# Recognition of a β-sheet surface by a nanobody

A tryptophan lies among the β-strands of the outer membrane lipoprotein-sorting protein from Terrabacteria group bacterium ANGP1, with aliphatic side chains and a run of acidic residues nearby. This mixed surface is the target site for a 112-residue nanobody.

Target sequence: MAAAAAMMVAVGLPGERAAAQVPSPDEIIARVSEASASISGIADAAFKLWIKKPVTERPNCVFSGTLRLDQGRQTLTVEERTAGTFCWAVNQYVVGRLFEASEPVGAFLSRFDLTVLGQKLVDDDRYYLVQGKARDPKNNPRGLIAWIDYDRGLVIDGTLQYGWGTIDAEQRYSLINGVWVLTEQVLHSAKFDATLDASYSNFRFASP

Starting nanobody: EVQLVESGGGLVQAGGSLRLSCVASGIDLSEARLAWYRQPPGNERDWVATIGFRRGYYADSVKGRFTVSRDNAKNTLYLQMNSLEPEDTATYYCWDLFRDIWGQGTLVTVSS

Predicted starting complex, target first:
Amino acid sequence: MAAAAAMMVAVGLPGERAAAQVPSPDEIIARVSEASASISGIADAAFKLWIKKPVTERPNCVFSGTLRLDQGRQTLTVEERTAGTFCWAVNQYVVGRLFEASEPVGAFLSRFDLTVLGQKLVDDDRYYLVQGKARDPKNNPRGLIAWIDYDRGLVIDGTLQYGWGTIDAEQRYSLINGVWVLTEQVLHSAKFDATLDASYSNFRFASP
Amino acid sequence: EVQLVESGGGLVQAGGSLRLSCVASGIDLSEARLAWYRQPPGNERDWVATIGFRRGYYADSVKGRFTVSRDNAKNTLYLQMNSLEPEDTATYYCWDLFRDIWGQGTLVTVSS
Repeated sequence: MAAAAAMMVAVGLPGERAAAQVPSPDEIIARVSEASASISGIADAAFKLWIKKPVTERPNCVFSGTLRLDQGRQTLTVEERTAGTFCWAVNQYVVGRLFEASEPVGAFLSRFDLTVLGQKLVDDDRYYLVQGKARDPKNNPRGLIAWIDYDRGLVIDGTLQYGWGTIDAEQRYSLINGVWVLTEQVLHSAKFDATLDASYSNFRFASP
Repeated sequence: EVQLVESGGGLVQAGGSLRLSCVASGIDLSEARLAWYRQPPGNERDWVATIGFRRGYYADSVKGRFTVSRDNAKNTLYLQMNSLEPEDTATYYCWDLFRDIWGQGTLVTVSS
């Protein structure tokens, strides 16, 4: 018969991980909301964005300026950009609209009916693959898929589905003053065959 | 109008390999987000793998043994399954995550 080790493994599996561990959609939203609220100590940061197409090694447009954070909402103010009519138009119709519409991530996720499709461990953190379908089918994005680090409350990778196409996102975080802060972001559109790289730095924390 | 058709299933000995294909029509695979699921006999469908923009994602039970890939020119998603075990016996389905469209499935049977 399997040794005492085999019995301990069987007891551990059903009680410890499989049966009790998949959070509800509301628990996922709550955890992400809690984590995003912890960045309320950050007032602003510098940003730099590159937009490039795979045809060239150099970015077509570069933008820099200030990211402001107010109650988990972010606003980008572009202070410098690549000259020319094309990059002016990209700033007006893409960059401004894309980031100006941002809302707290928990409120954003609450607009969707969420389903957990899968789970895994990454360095002992519980990761969940989450699908979202917009509650109002006329809203954009109409759908999302995201990997969420539940233990840290971070959105790691994902895809947003819009009526016109999809945006893939990859996000990197750093621990700064005890808070996990978004420091790098890559957005990709297959429809436009274009990539936007973003970096955030020089975080200013609100004083006590 | 959107269709997903799986193929490549069959009977294989434990330790063997198979490659499953999912041919998509009516959509551009570069815009689609597809996943592999499997349904063991008498059980619910389980997630196996998802292909994202640059990476494959895998259930812990298949990590290191299965590889998901795609060929956009052929509009085809692949699942390479190596080191197969009897527990991998299932009907394997391709699923369009956004459109909620399933293929009809392909049966994989792993014998000891």

All structures and outcomes here are computed predictions, and none has been tested by experiment. Numbering is sequential along each chain and follows no antibody scheme.

In the starting model, the target's tryptophan, W147, meets binder W47 and Y57. Binder R33 and R55 pair with the acidic residues, while CDR3 lies against target I145 and its neighbours. Each variant is compared with the reference, the best design so far.

## 1. L97I

With L97I in CDR3, the nanobody is predicted to bind the target more readily. Isoleucine keeps the backbone hydrogen bond to target Q131 and the contact with I145, and now rests against Q131 as well. Elsewhere, binder R33 reaches target I145 and binder Y57 reaches target L129, suggesting that the β-branched isomer lets the surfaces settle more closely. L97I is carried forward.

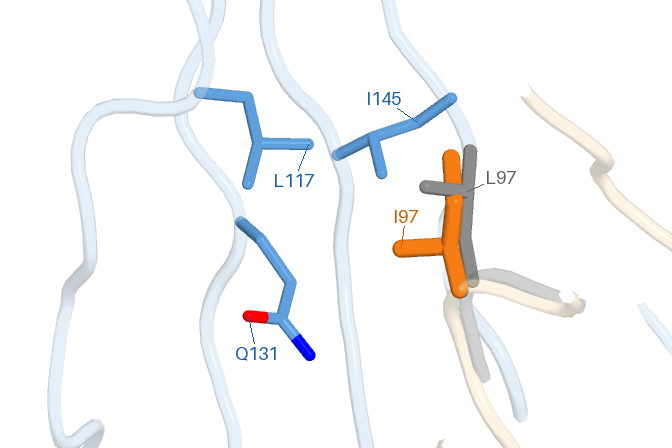
L97I, with the old side chain in gray, the new in orange, and target L117, Q131 and I145 in blue. Here and below, any dashes link polar atoms that lie close in one sampled model; some don't hold up in repeat predictions, and the text doesn't count them.

## 2. S30Q/Y57V

Placed in the reference, S30Q/Y57V shifts predicted binding unfavorably. In CDR1, glutamine only grazes target A190, as serine does. In CDR2, Y57 lies against target L129, W147 and D157 and hydrogen-bonds to D157, whereas valine reaches only W147. Loss of the ring is the likelier cause, despite a new contact between binder R54 and target E170. The reference stands.

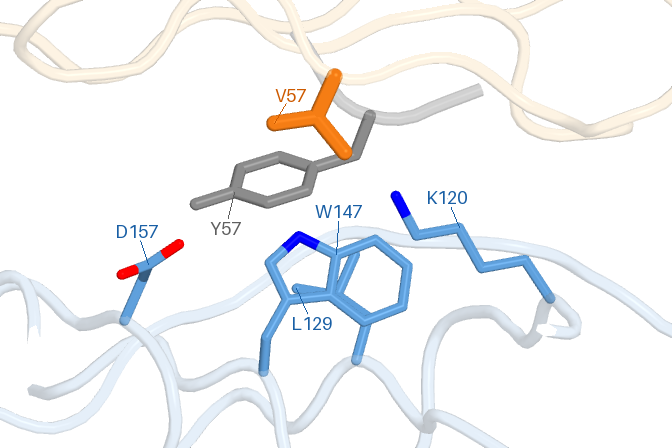
Y57V beside target K120, L129, W147 and D157.

## 3. S30Q/F53W

Carrying S30Q/F53W, the nanobody improves on the reference in predicted binding. Q30 remains peripheral. In CDR2, tryptophan keeps the phenylalanine's contacts with target D168 and H188, extends to E170 and V186, and hydrogen-bonds to H188. The indole's larger face and NH donor probably explain the gain, although F53W is not tested alone. Both substitutions enter the reference.

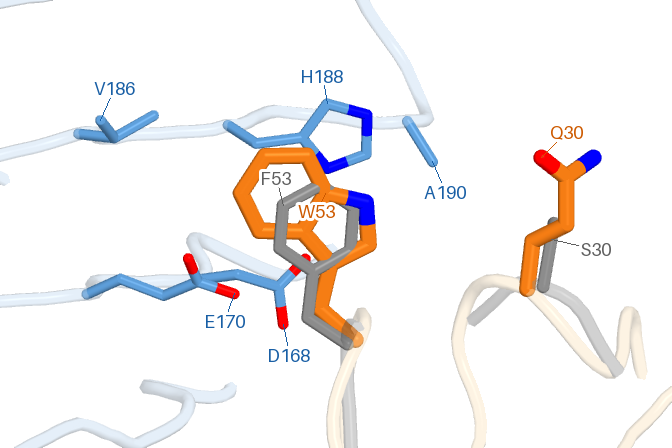
F53W and S30Q with target D168, E170, V186, H188 and A190.

## 4. F98Y

With F98Y in CDR3, the nanobody is expected to bind far less readily. F98 nestles against target G143, L144, I145, T159 and Q161, but the tyrosine variant cannot be placed reliably on the target. One inference is that this patch closely fits a plain phenyl ring and cannot accommodate an added hydroxyl. F98 is retained.

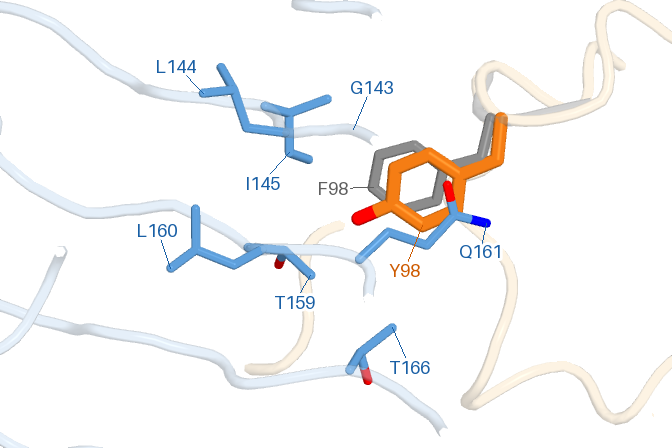
F98Y laid onto the reference pose, with target G143, L144, I145, T159 and Q161.

## 5. W53F/R55G

Introducing W53F/R55G into CDR2 shifts modelled binding sharply for the worse. Phenylalanine gives up the contacts with target E170 and V186 and the hydrogen bond to H188. Glycine removes the salt bridge to target D157 and may loosen the loop. Binder T50 and Y57 also leave target L129. The cost cannot be divided between the substitutions, and neither is kept.

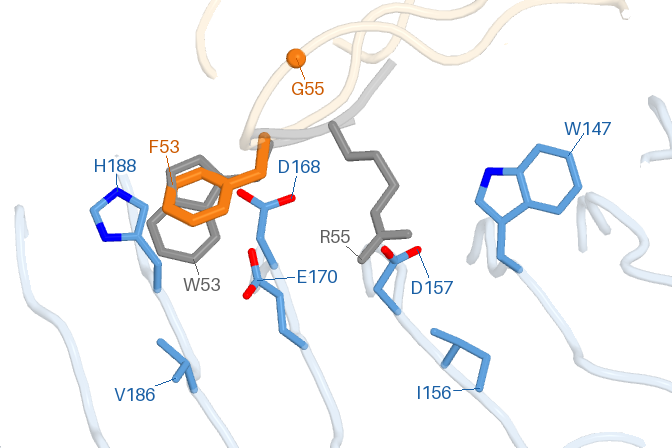
W53F and R55G with target D157, D168, E170, V186 and H188.

## 6. R33K/W95Y

Carrying R33K/W95Y, the nanobody is greatly impaired in predicted binding. In CDR1, lysine reproduces the arginine's packing with target I145 and T159, its hydrogen bond to T159 and its salt bridge to D168. In CDR3, tyrosine loses the tryptophan's contact with target L117 and merely brushes Q131, while binder T50 leaves target L129. Lost hydrophobic packing is a plausible cause, but lysine may share the blame. The pair is discarded.

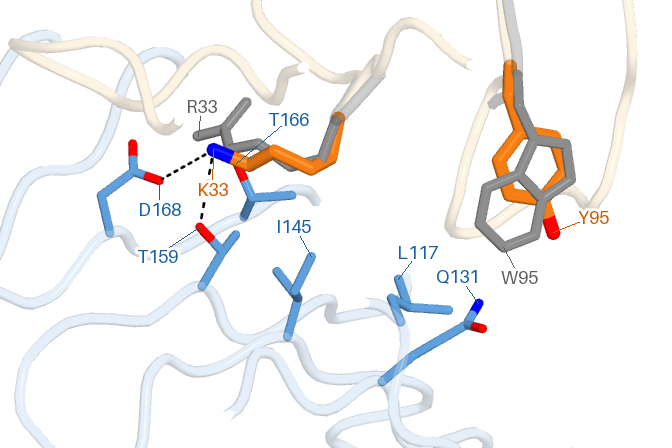
R33K and W95Y with target L117, Q131, I145, T159 and D168.

## 7. F98I

With F98I, the nanobody is predicted to bind much less readily. Isoleucine still meets target I145 and Q161 but no longer covers G143, L144 or T159. Other contacts rearrange: binder Y37 gains a hydrogen bond to the backbone of target L117, while binder W53 loses target E170. Hydrophobicity alone apparently cannot replace the ring's reach and flatness. The reference is unchanged.

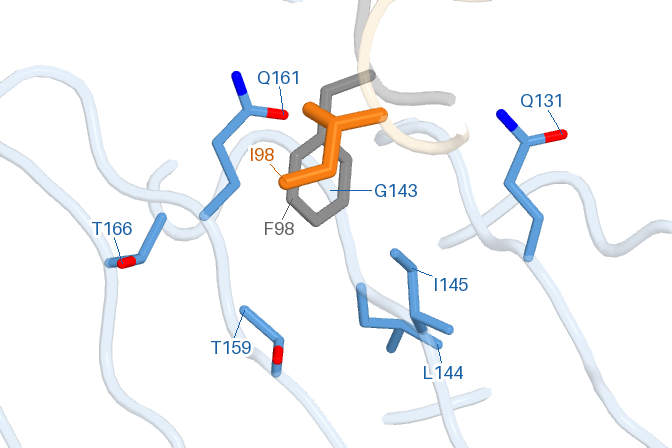
F98I among target G143, L144, I145, T159 and Q161.

## 8. E31I/R55Y

Placed in the reference, E31I/R55Y causes a large unfavorable shift in computed binding. E31, in CDR1, touches target G165 and hydrogen-bonds to the T166 side chain and the backbone of T166 and K191. An isoleucine side chain cannot make these bonds, and tyrosine lacks the charge with which R55 pairs with target D157. No dependable bound arrangement emerges, so either loss may be responsible. Neither substitution is kept.

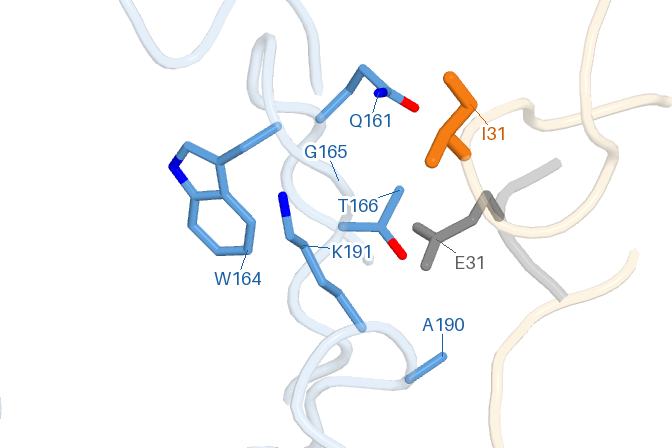
E31I near target G165, T166, A190 and K191.

## 9. R55H/F98S

Bearing R55H/F98S, the nanobody falls far below the reference in predicted binding. Its position on the target is uncertain, so only chemical inference is possible. Histidine, shorter and mostly neutral, is a doubtful partner for target D157, and serine would leave the patch around target I145 largely uncovered. The pair is set aside.

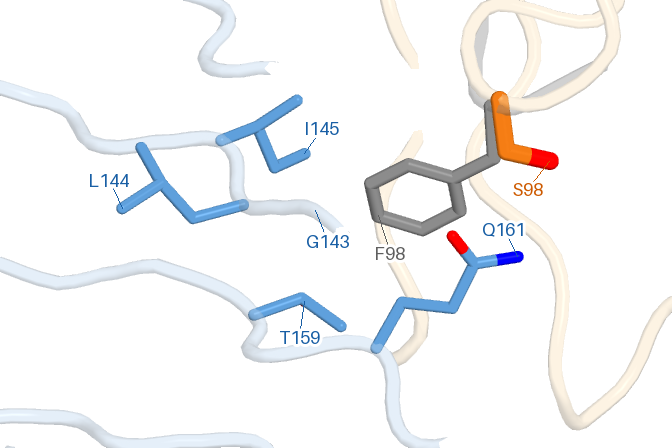
F98S laid onto the reference pose, with target G143, L144, I145, T159 and Q161.

## 10. Y57I/F98Y

With Y57I/F98Y, the nanobody is expected to bind far less readily. Isoleucine removes the ring beside target W147 and D157, tyrosine adds a hydroxyl to the ring beside target I145, and the model yields no trustworthy complex. F98Y alone has the same effect in variant 4, so little can be learned about Y57I. The reference stands.

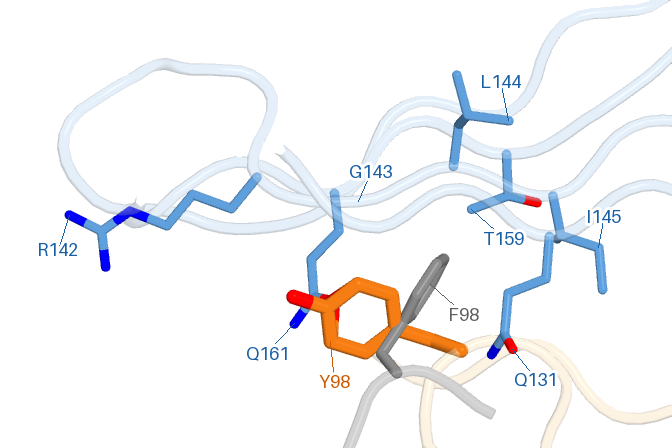
F98Y near target R142, G143, L144, I145, T159 and Q161.

## 11. F98T

Introducing F98T shifts predicted binding strongly for the worse. No reliable placement remains from which to read new contacts. Small, polar and β-branched, threonine presumably cannot span the surface from target G143 to Q161 as phenylalanine does. F98 stays.

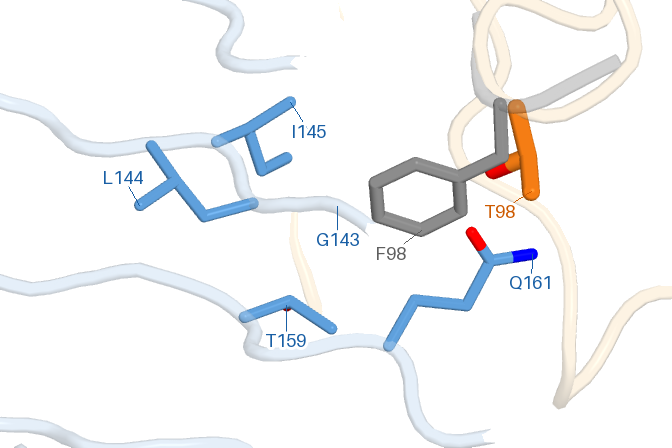
F98T laid onto the reference pose, with target G143, L144, I145, T159 and Q161.

## 12. E31M

Carrying E31M, the nanobody is severely impaired in modelled binding. Methionine is long and flexible but has no carboxylate to offer target T166 and K191, and the variant finds no well-defined position on the target. Because the substitution is made alone, it points to the glutamate's hydrogen bonds as a likely anchor for CDR1. E31 is retained.

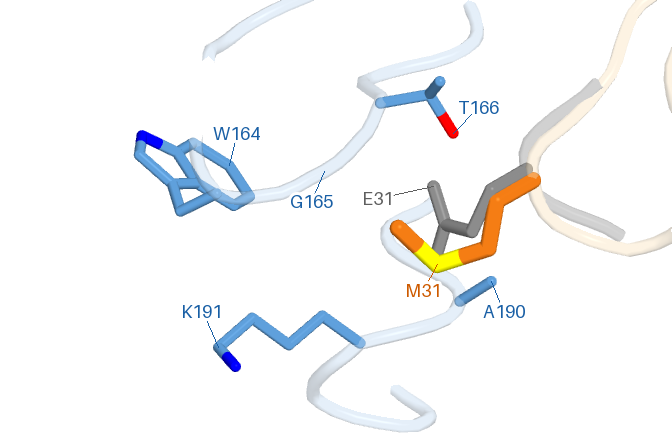
E31M beside target W164, G165, T166, A190 and K191.

## 13. G52I/D100E

With G52I/D100E, the nanobody is predicted to bind more readily. Neither original residue holds a lasting contact in the reference. In CDR2, isoleucine now lies against target I145, D157 and G158, apparently filling vacant space. In CDR3, glutamate, longer by a methylene, hydrogen-bonds to target Q131 and forms a salt bridge with K133.

These gains seem to outweigh the separation of binder R55 from target D157 and of binder Y57 from target L129. Neither substitution can be credited alone, and both enter the reference.

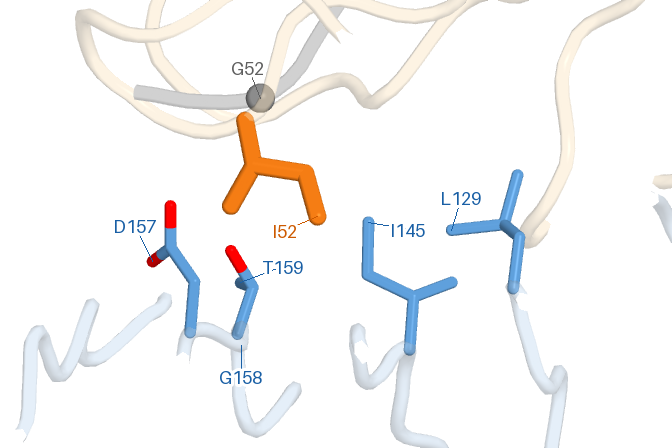
G52I with target L129, I145, D157, G158 and T159.

## 14. E31M/F98I

Placed in the new reference, E31M/F98I shifts computed binding steeply downward. Methionine keeps the contact with target G165 but loses the hydrogen bonds to T166 and K191, and isoleucine touches only target Q161. Each substitution is already unfavorable alone, and a new hydrogen bond from binder R33 to target T166 does not compensate. Both are dropped.

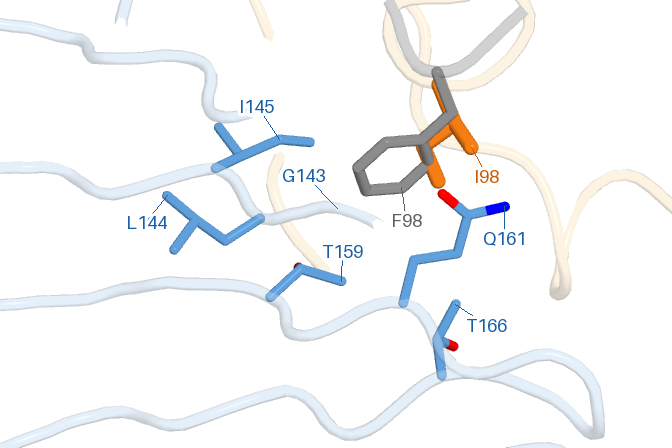
F98I with target G143, L144, I145, T159, Q161 and T166.

## 15. E31S/F98I

Carrying E31S/F98I, the nanobody is impaired in predicted binding relative to the reference. Serine only skims target Q161 and T166, apparently too short to reproduce the glutamate's bonds, while isoleucine keeps just target I145 and Q161. The loss is smaller than in variant 14, perhaps because the I145 contact survives, though the contacts do not settle this. The reference is unchanged.

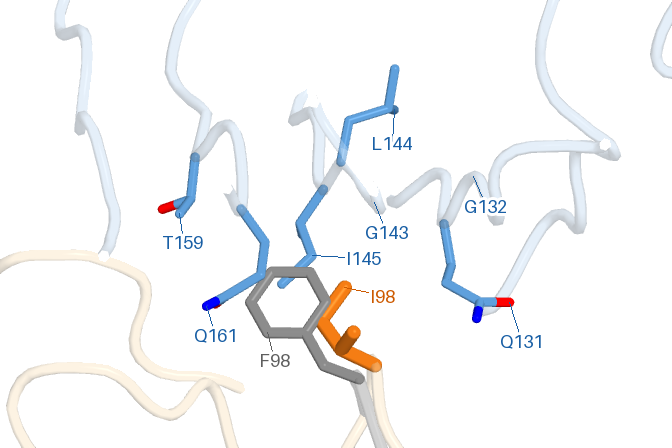
F98I with target Q131, G143, L144, I145, T159 and Q161.

## 16. Y57F

With Y57F, the nanobody is expected to bind about as before. The ring still lies against target W147 and D157, although the hydrogen bond to D157 is gone. Binder R55 regains its salt bridge to D157, while binder I52 withdraws from target I145 and D157. Read beside variant 2, this suggests that the ring matters more than its hydroxyl. The reference keeps Y57.

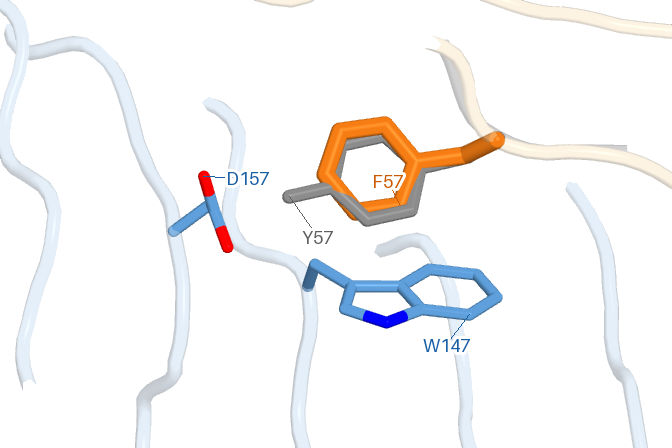
Y57F beside target W147 and D157.

## What the target asks of a binder

The best design is variant 13, which carries S30Q/G52I/F53W/L97I/D100E. Its interface is modelled with confidence, and its predicted binding is far better than that of the starting nanobody.

Final sequence: EVQLVESGGGLVQAGGSLRLSCVASGIDLQEARLAWYRQPPGNERDWVATIIWRRGYYADSVKGRFTVSRDNAKNTLYLQMNSLEPEDTATYYCWDIFREIWGQGTLVTVSS

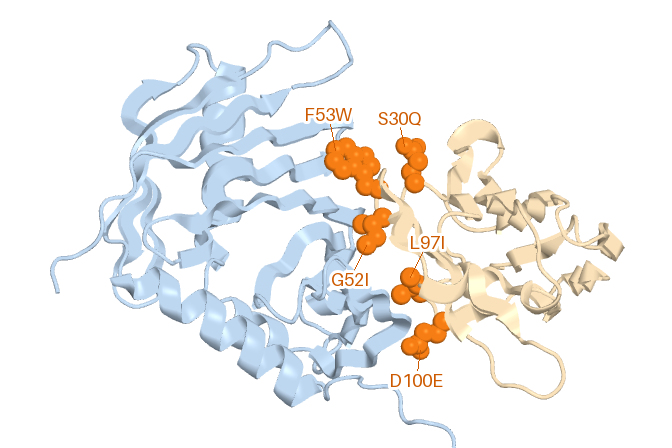
The final complex, with the target in pale blue, the binder in pale orange and the side chains that differ from the start as orange spheres.

The predictions most clearly favor phenylalanine at binder position 98, on the patch around target I145, and glutamate at position 31, bonded to target T166 and K191. They also favor isoleucine over leucine at 97, beside target Q131, and accept either tyrosine or phenylalanine at 57, against target W147.

Paired substitutions give less direct support for tryptophan at 53 against target H188, isoleucine at 52 near target G158, and glutamate at 100 reaching target K133. Binder R33 and R55, which pair with target D168 and E170 in the final model, are prudent to keep, as is W95, although none is varied alone.

The predictions disfavor adding a hydroxyl to binder F98 or replacing its ring, removing the carboxylate at 31, and probably placing a branched aliphatic residue at 57. They favor preserving these anchors while nearby side chains extend over more of the sheet.